The target is a surface antigen domain-containing protein from Cupriavidus.

Target sequence: MRQIRSRHARVALLVLVMATAPAHAYFDYFLNGTVIGTLRKDEVPQYIHLYKDALANVPDGGTVPVQFPAVDRRPAITGTLTLERSRMEQGHKCRRVRSDLAQAGRKERWAGWFCQTPDGDWKRQTAKR

Starting minibinder: EELSPEELSKKYDEFLERLKALMEEVIASGDMTEEEAEAKLEEAIKDTPFSLLGDILVDPFLKVVRAAREAAAQ

Modelled complex:
Amino acid sequence: MRQIRSRHARVALLVLVMATAPAHAYFDYFLNGTVIGTLRKDEVPQYIHLYKDALANVPDGGTVPVQFPAVDRRPAITGTLTLERSRMEQGHKCRRVRSDLAQAGRKERWAGWFCQTPDGDWKRQTAKR
Amino acid sequence: EELSPEELSKKYDEFLERLKALMEEVIASGDMTEEEAEAKLEEAIKDTPFSLLGDILVDPFLKVVRAAREAAAQ
Repeated sequence: MRQIRSRHARVALLVLVMATAPAHAYFDYFLNGTVIGTLRKDEVPQYIHLYKDALANVPDGGTVPVQFPAVDRRPAITGTLTLERSRMEQGHKCRRVRSDLAQAGRKERWAGWFCQTPDGDWKRQTAKR
Repeated sequence: EELSPEELSKKYDEFLERLKALMEEVIASGDMTEEEAEAKLEEAIKDTPFSLLGDILVDPFLKVVRAAREAAAQ
């Protein structure tokens, strides 16, 4: 007696996996292609709070260290947040922040403008400046 | 005002699932423009706690979208 249904089930499983692999591979590439995308979910709140504290409290030209130790297969993340400039826009304080991160020999730099909302939070300003 | 670490962690899982769904939509579409993809990305991140990560994630995300669109056009 042959297990023909077993072979067809294995072929169907392989086809299903291949059919979804491109989207999954692109998303994994996106995350693993960035240092920030390798933050663990329990580290994300720490980074957000560090970022908001820096926006609120660090003077222009100041820096704040970023450190997340190696865990499992995720190499350590190190770097700085730098508060580069401040300006007032329509009565709201806006600040430019630069992050410089390093992980396992790769480096990642991003910068952007964030404006304070009336409730004291910070919101990313769109690329228009 | 300030979400607990547990609430932020859960919202981050949801945020990543939303980004994954958007990337799947862009790849399956095959004809979404970069402007349209960027607008959808901005809509997904604005008014979230993760808008602070937006600049960090936006350019790498769009680079992957461009690569996926070019591969589909071949």

All structures and binding outcomes here are computed estimates, and none has been measured.

## Lys20Arg

Lys20, in the binder's first helix, lies against target Phe27. What does arginine do in its place?

Predicted affinity holds level, and the starting design remains the incumbent, the best so far. Arg20 also lies against the ring, so one long, positive side chain seems to stand in for another.

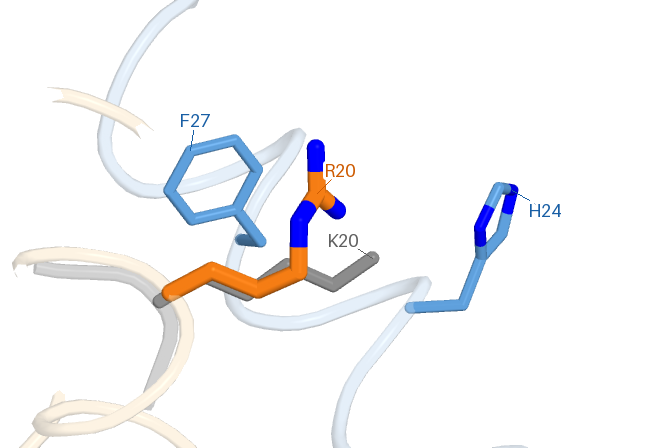
Lys20Arg near target His24 and Phe27, with the old side chain gray, the new one orange and target residues blue. Only one of the repeated predictions is pictured each time, with dashes for its possible hydrogen bonds; only those that persist from model to model count as bonds in the text.

## Leu53Phe

Leu53, in the binder's third helix, touches target Tyr47. How does an aromatic ring fare here?

The modelled interaction gets stronger, and this mutant becomes the incumbent. Phe53 keeps Tyr47 and reaches target Ile36, while binder Leu52 also comes against Tyr47. The larger side chain probably fills this hydrophobic space more completely, burying more nonpolar surface.

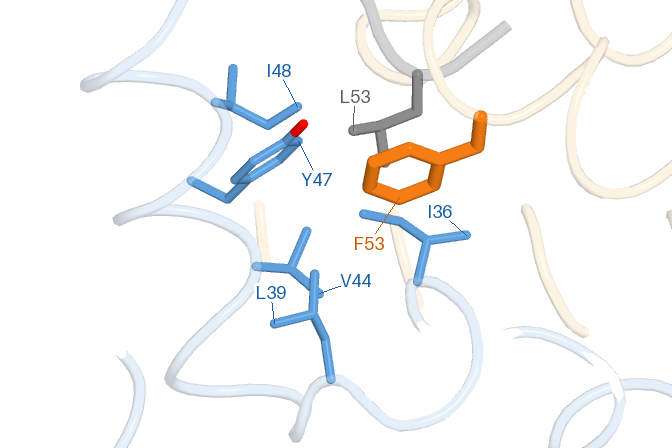
Leu53Phe among target Ile36, Leu39, Val44, Tyr47 and Ile48.

## Met23Phe

In the incumbent's first helix, Met23 nestles against target Phe27 and Phe30. What happens when it too becomes aromatic?

Predicted affinity is essentially unchanged, so methionine stays. Phe23 adds target Tyr26, but binder Leu16 loses target Leu31. Flexible methionine may already cover these rings well enough.

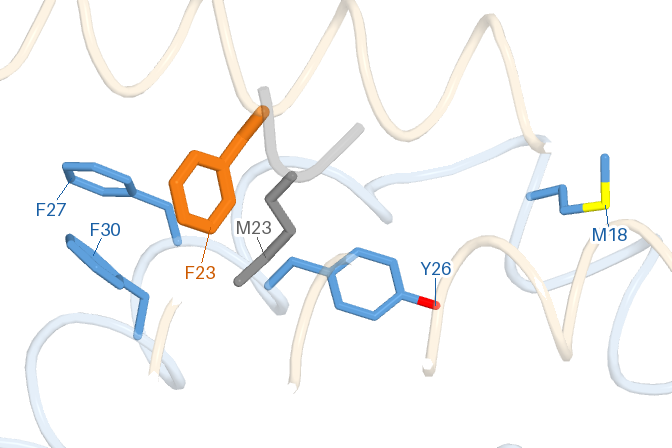
Met23Phe with target Met18, Tyr26, Phe27 and Phe30.

## Lys20Arg alongside Phe53

Binder Lys20 still rests on target Phe27. What does the arginine swap do now that the binder carries Phe53?

Predicted affinity rises, and Arg20 joins the incumbent. It touches target His24 as well as Phe27, and binder Tyr12 gains target Lys41. Arginine's broad, flat tip may suit these rings, but since the same swap was neutral earlier, the benefit could depend on background or reflect variation between predictions.

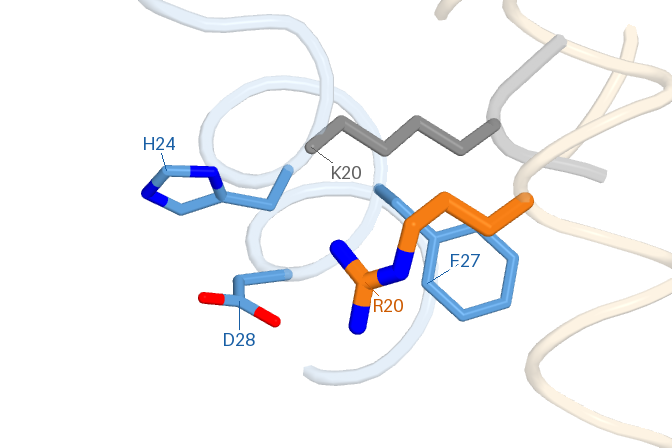
Lys20Arg beside target His24, Phe27 and Asp28.

## Arg20Asp

Binder Arg20 spans target His24 and Phe27. How does a short, negative side chain compare?

The modelled interaction gets weaker, and arginine is kept. Asp20 still touches Phe27 and even forms a hydrogen bond to His24. That bond apparently cannot replace the length or positive charge that lysine and arginine share, both of which suit an aromatic face.

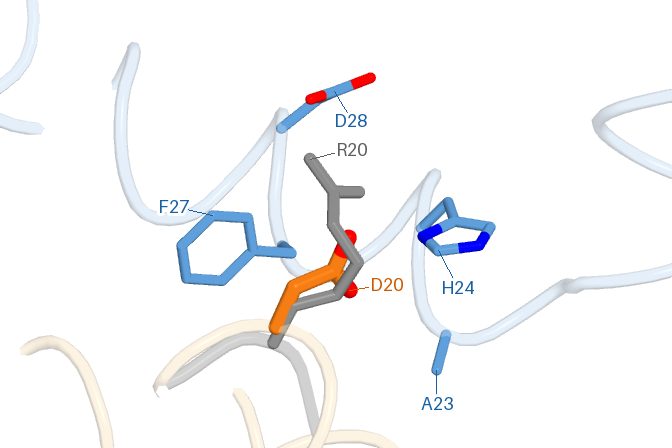
Arg20Asp with target Ala23, His24, Phe27 and Asp28.

## Phe61Tyr

Phe61, in the binder's third helix, meets target Phe30. What comes of adding a hydroxyl?

Predicted affinity falls, so the swap is dropped. Tyr61 still meets Phe30, but its hydroxyl finds no hydrogen-bond partner on the target, and binder Pro60 loses target Thr34. A polar group may be costly in these nonpolar surroundings.

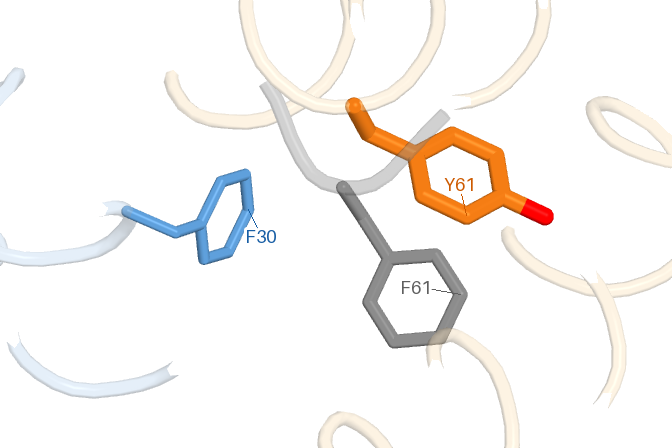
Phe61Tyr next to target Phe30.

## Ser51Ile

Ser51, at the start of the binder's third helix, makes a backbone hydrogen bond with target Arg124. What does a branched hydrophobic residue do here?

It weakens the modelled interaction, and serine stays. Ile51 presses against target Phe114 and Arg124, but the hydrogen bond is gone. Serine often stabilizes the beginning of a helix, and the bulkier isoleucine may disturb that local geometry.

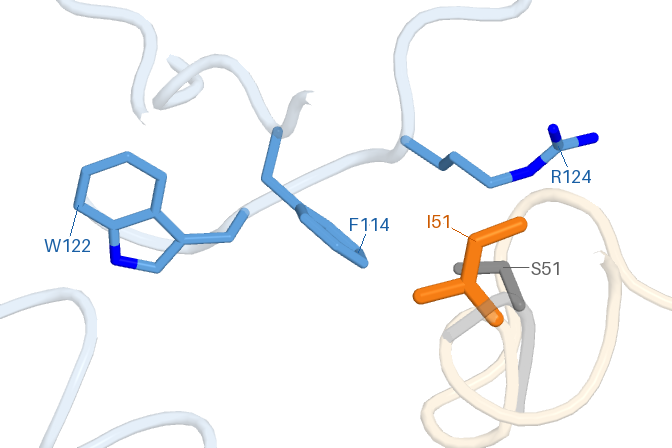
Ser51Ile near target Phe114, Trp122 and Arg124.

## Gln74Leu

Gln74, the binder's C-terminal residue, has no lasting contact with the target. Does leucine change anything?

Predicted affinity falls, and the incumbent stands. Leu74 finds no stable partner either, and the contacts offer no clear explanation.

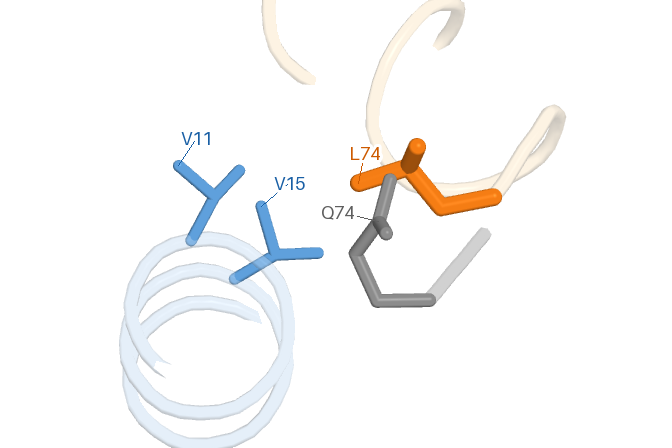
Gln74Leu with target Val11 and Val15.

## Asp55Thr

Asp55, in the binder's third helix, forms a salt bridge with target Arg124. What follows from swapping in neutral threonine?

Predicted affinity falls sharply, and aspartate is retained. Thr55 hydrogen-bonds to Arg124 and touches target Trp110, but the binder shifts, and its Val64 and Ala68 lose target Tyr26. The charge pair likely anchors the helix in a way that a neutral hydrogen bond cannot.

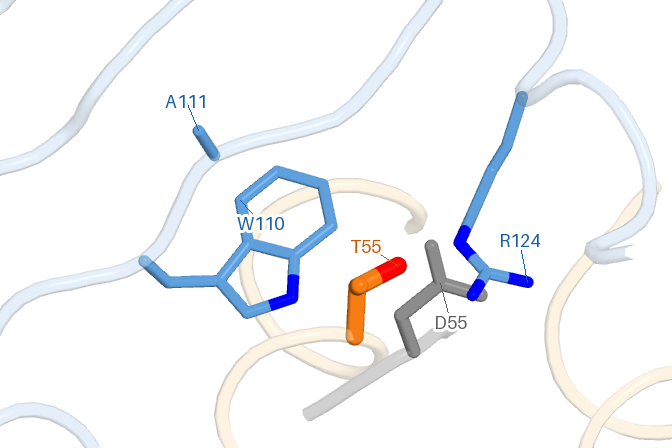
Asp55Thr beside target Trp110, Ala111 and Arg124.

## Leu19Phe

Leu19, in the binder's first helix, leans on target Phe27. How does a larger hydrophobic side chain fare?

The modelled interaction gets weaker, so leucine remains. Phe19 reaches target Phe30 as well as Phe27, but binder Leu16 loses target Leu31 and binder Ala68 loses target Tyr26. The ring may crowd an area that is already well filled.

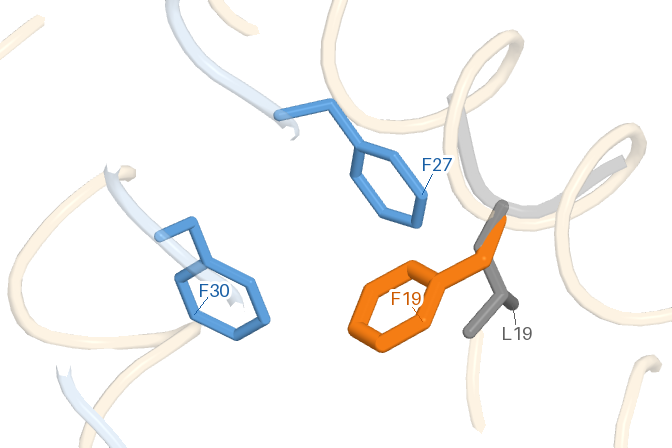
Leu19Phe against target Phe27 and Phe30.

## Arg18Lys

Arg18, in the binder's first helix, makes no persistent target contact. Does a swap that preserves its charge matter?

Predicted affinity falls, and Arg18 stays. Lys18 does not engage the target either, while binder Val64 loses target Phe30 and binder Ala68 loses target Tyr26. Any effect is presumably indirect, and its cause is unclear.

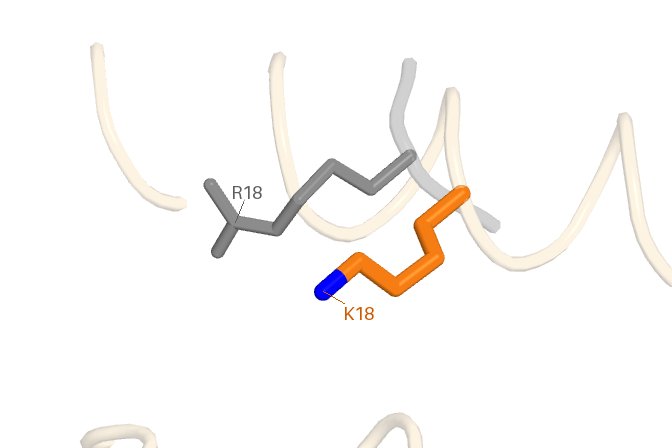
Arg18Lys, with no target residue near enough to be drawn.

## Ala71Val

Ala71, late in the binder's third helix, has no regular partner on the target. What does the slightly larger valine bring?

The result is a weaker modelled interaction, and the swap is discarded. Val71 gains no partner, and nearby binder Ala68 loses target Tyr26. Valine favors helices less than alanine does, so it may loosen this end.

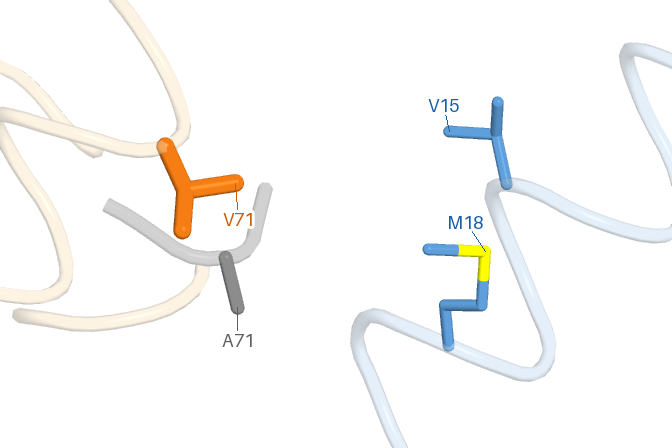
Ala71Val with target Val15 and Met18.

## Pro60Leu

Pro60 sits within the binder's third helix, against target Phe30 and Thr34. What happens when leucine replaces it?

Predicted affinity stays about where it was, and the incumbent keeps proline. Leu60 touches the same residues, while binder Leu52 loses target Phe114 and gains a backbone hydrogen bond with target Trp110. Either nonpolar side chain seems adequate here.

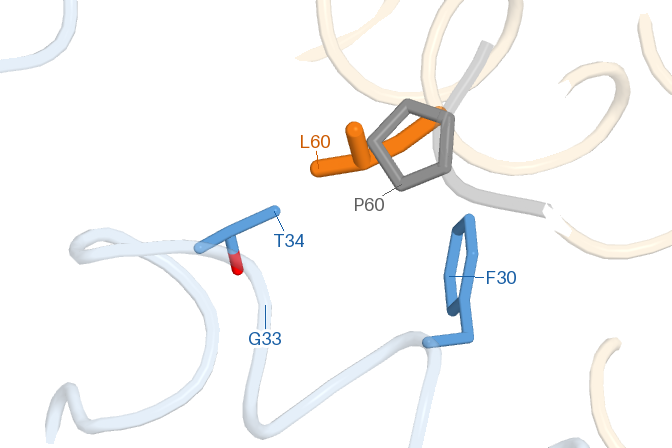
Pro60Leu near target Phe30, Gly33 and Thr34.

## Gly54Gln

Gly54, in the binder's third helix, only grazes target Arg124. What does adding a long polar side chain do?

The modelled interaction gets stronger, and Gln54 enters the incumbent. It lies along Arg124, adding contact beside the salt bridge from binder Asp55. Glutamine also favors helices more than glycine does, so both packing and a steadier backbone may contribute.

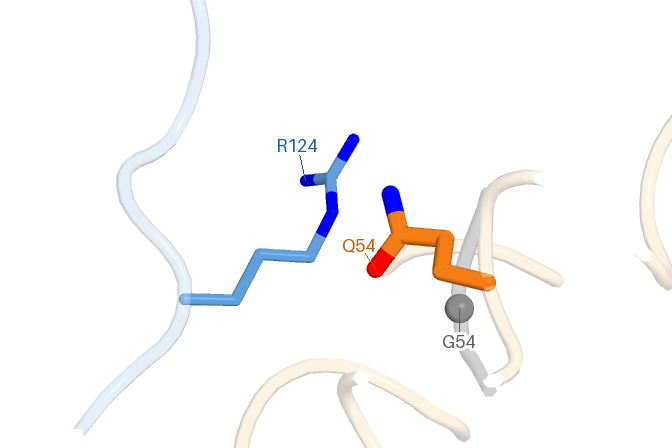
Gly54Gln beside target Arg124.

## Val64Arg

Val64, in the binder's third helix, sits among target Tyr26, Tyr29 and Phe30. How does arginine get on with these rings?

Predicted affinity falls, and valine is kept. Arg64 touches Tyr29 and Phe30 and hydrogen-bonds to the Tyr29 backbone, but both it and binder Ile27 lose Tyr26. Compact nonpolar packing appears to be worth more here than the new bond.

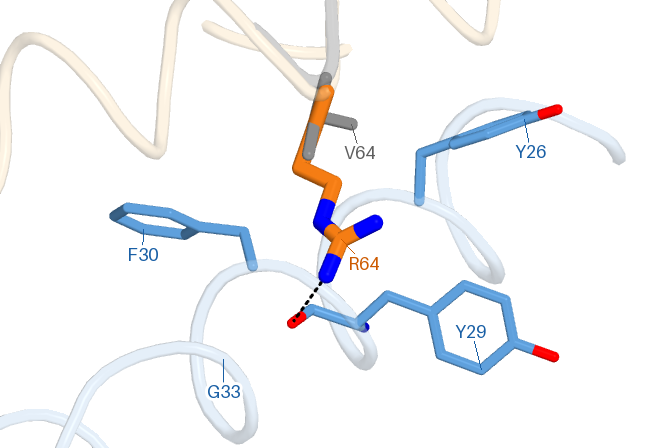
Val64Arg among target Tyr26, Tyr29, Phe30 and Gly33.

## Phe61Leu

Binder Phe61 rests against target Phe30. What if it stays hydrophobic but gives up its ring?

The modelled interaction gets weaker, leaving Phe61 in place. Leu61 keeps Phe30, but binder Met23 and Ala68 lose target Tyr26. Together with the tyrosine mutant, this suggests that both the ring's shape and its nonpolar character matter.

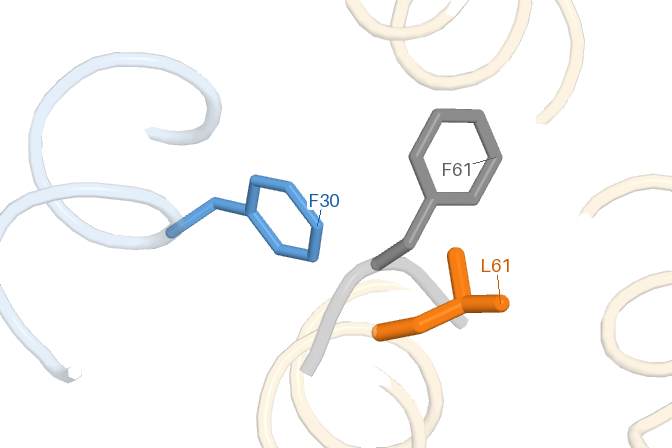
Phe61Leu next to target Phe30.

## Phe50Arg

Phe50, in the loop before the binder's third helix, covers target Val44 and Ile48. What does a positive side chain do there?

The modelled interaction gets much weaker, and the swap is rejected. Arg50 leaves that patch and ends up against the like-charged target Lys123. The binder shifts, its Phe53 losing target Tyr47 and its Gln54 losing target Arg124. Loss of a hydrophobic anchor and charge repulsion probably both contribute.

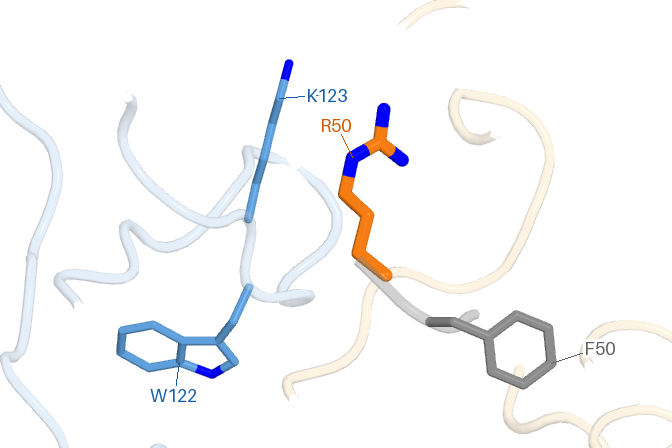
Phe50Arg near target Trp122 and Lys123, with the old binder laid onto the new pose.

## Ala72Phe

Ala72, near the end of the binder's third helix, makes no consistent target contact. What does a large ring do from here?

Predicted affinity falls, and alanine stays. Phe72 merely brushes target Tyr26, apparently too little to be useful, though this does not explain the decline.

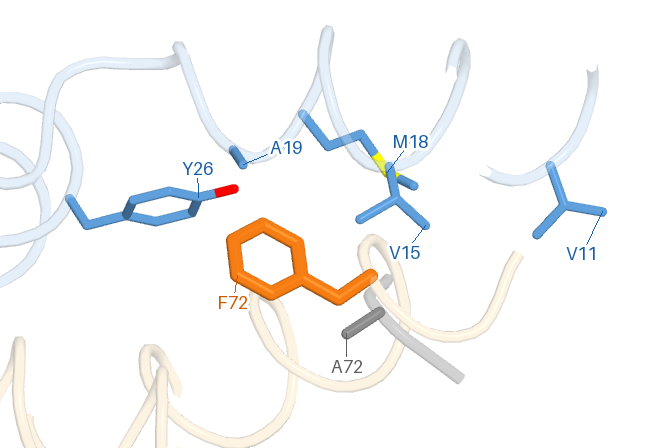
Ala72Phe with target Val11, Val15, Met18, Ala19 and Tyr26.

## What this target wants

The best design is Lys20Arg + Leu53Phe + Gly54Gln. Its predicted affinity is far above that of the start, and its interface is modelled with confidence.

Final sequence: EELSPEELSKKYDEFLERLRALMEEVIASGDMTEEEAEAKLEEAIKDTPFSLFQDILVDPFLKVVRAAREAAAQ

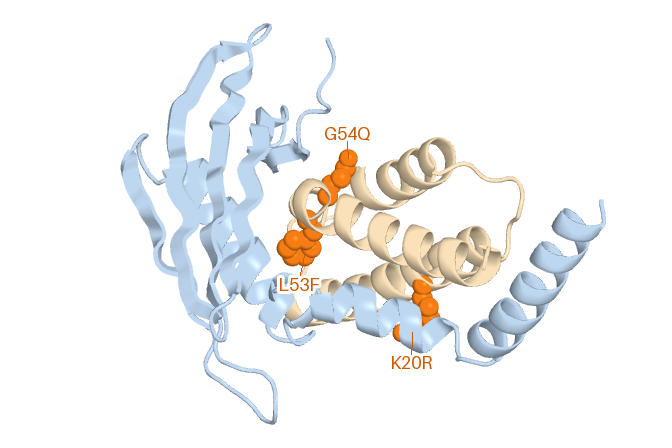
The final complex, with the target pale blue, the binder pale orange and the side chains that differ from the start as orange spheres.

The predictions favor hydrophobic side chains fitted to two target surfaces. Over target Ile36, Val44, Tyr47 and Ile48, they favor phenylalanine at binder positions 50 and 53, with binder Leu52 extending to target Tyr51 and Phe114. Around target Tyr26, Phe27 and Phe30, they favor leucine at binder position 19, phenylalanine at 61 and compact valine at 64. Binder position 23 accepts methionine or phenylalanine, and 60 accepts proline or leucine.

At target Arg124, the predictions favor a negative charge at binder position 55, supported by glutamine at 54 and serine at 51. Binder position 20 does best with a long, positive side chain against target Phe27, with arginine ahead once Phe53 is present. Binder Asp13 pairs with target Lys41, and binder Ile56 touches target Ile36 and Trp110, although neither position was varied.

Above all, the predictions argue against removing the salt bridge from binder Asp55 or replacing binder Phe50 with a positive residue. They also disfavor polar groups at binder positions 61 and 64, extra bulk at 19, and larger hydrophobic residues at the binder's C-terminal end, where they find almost nothing to hold.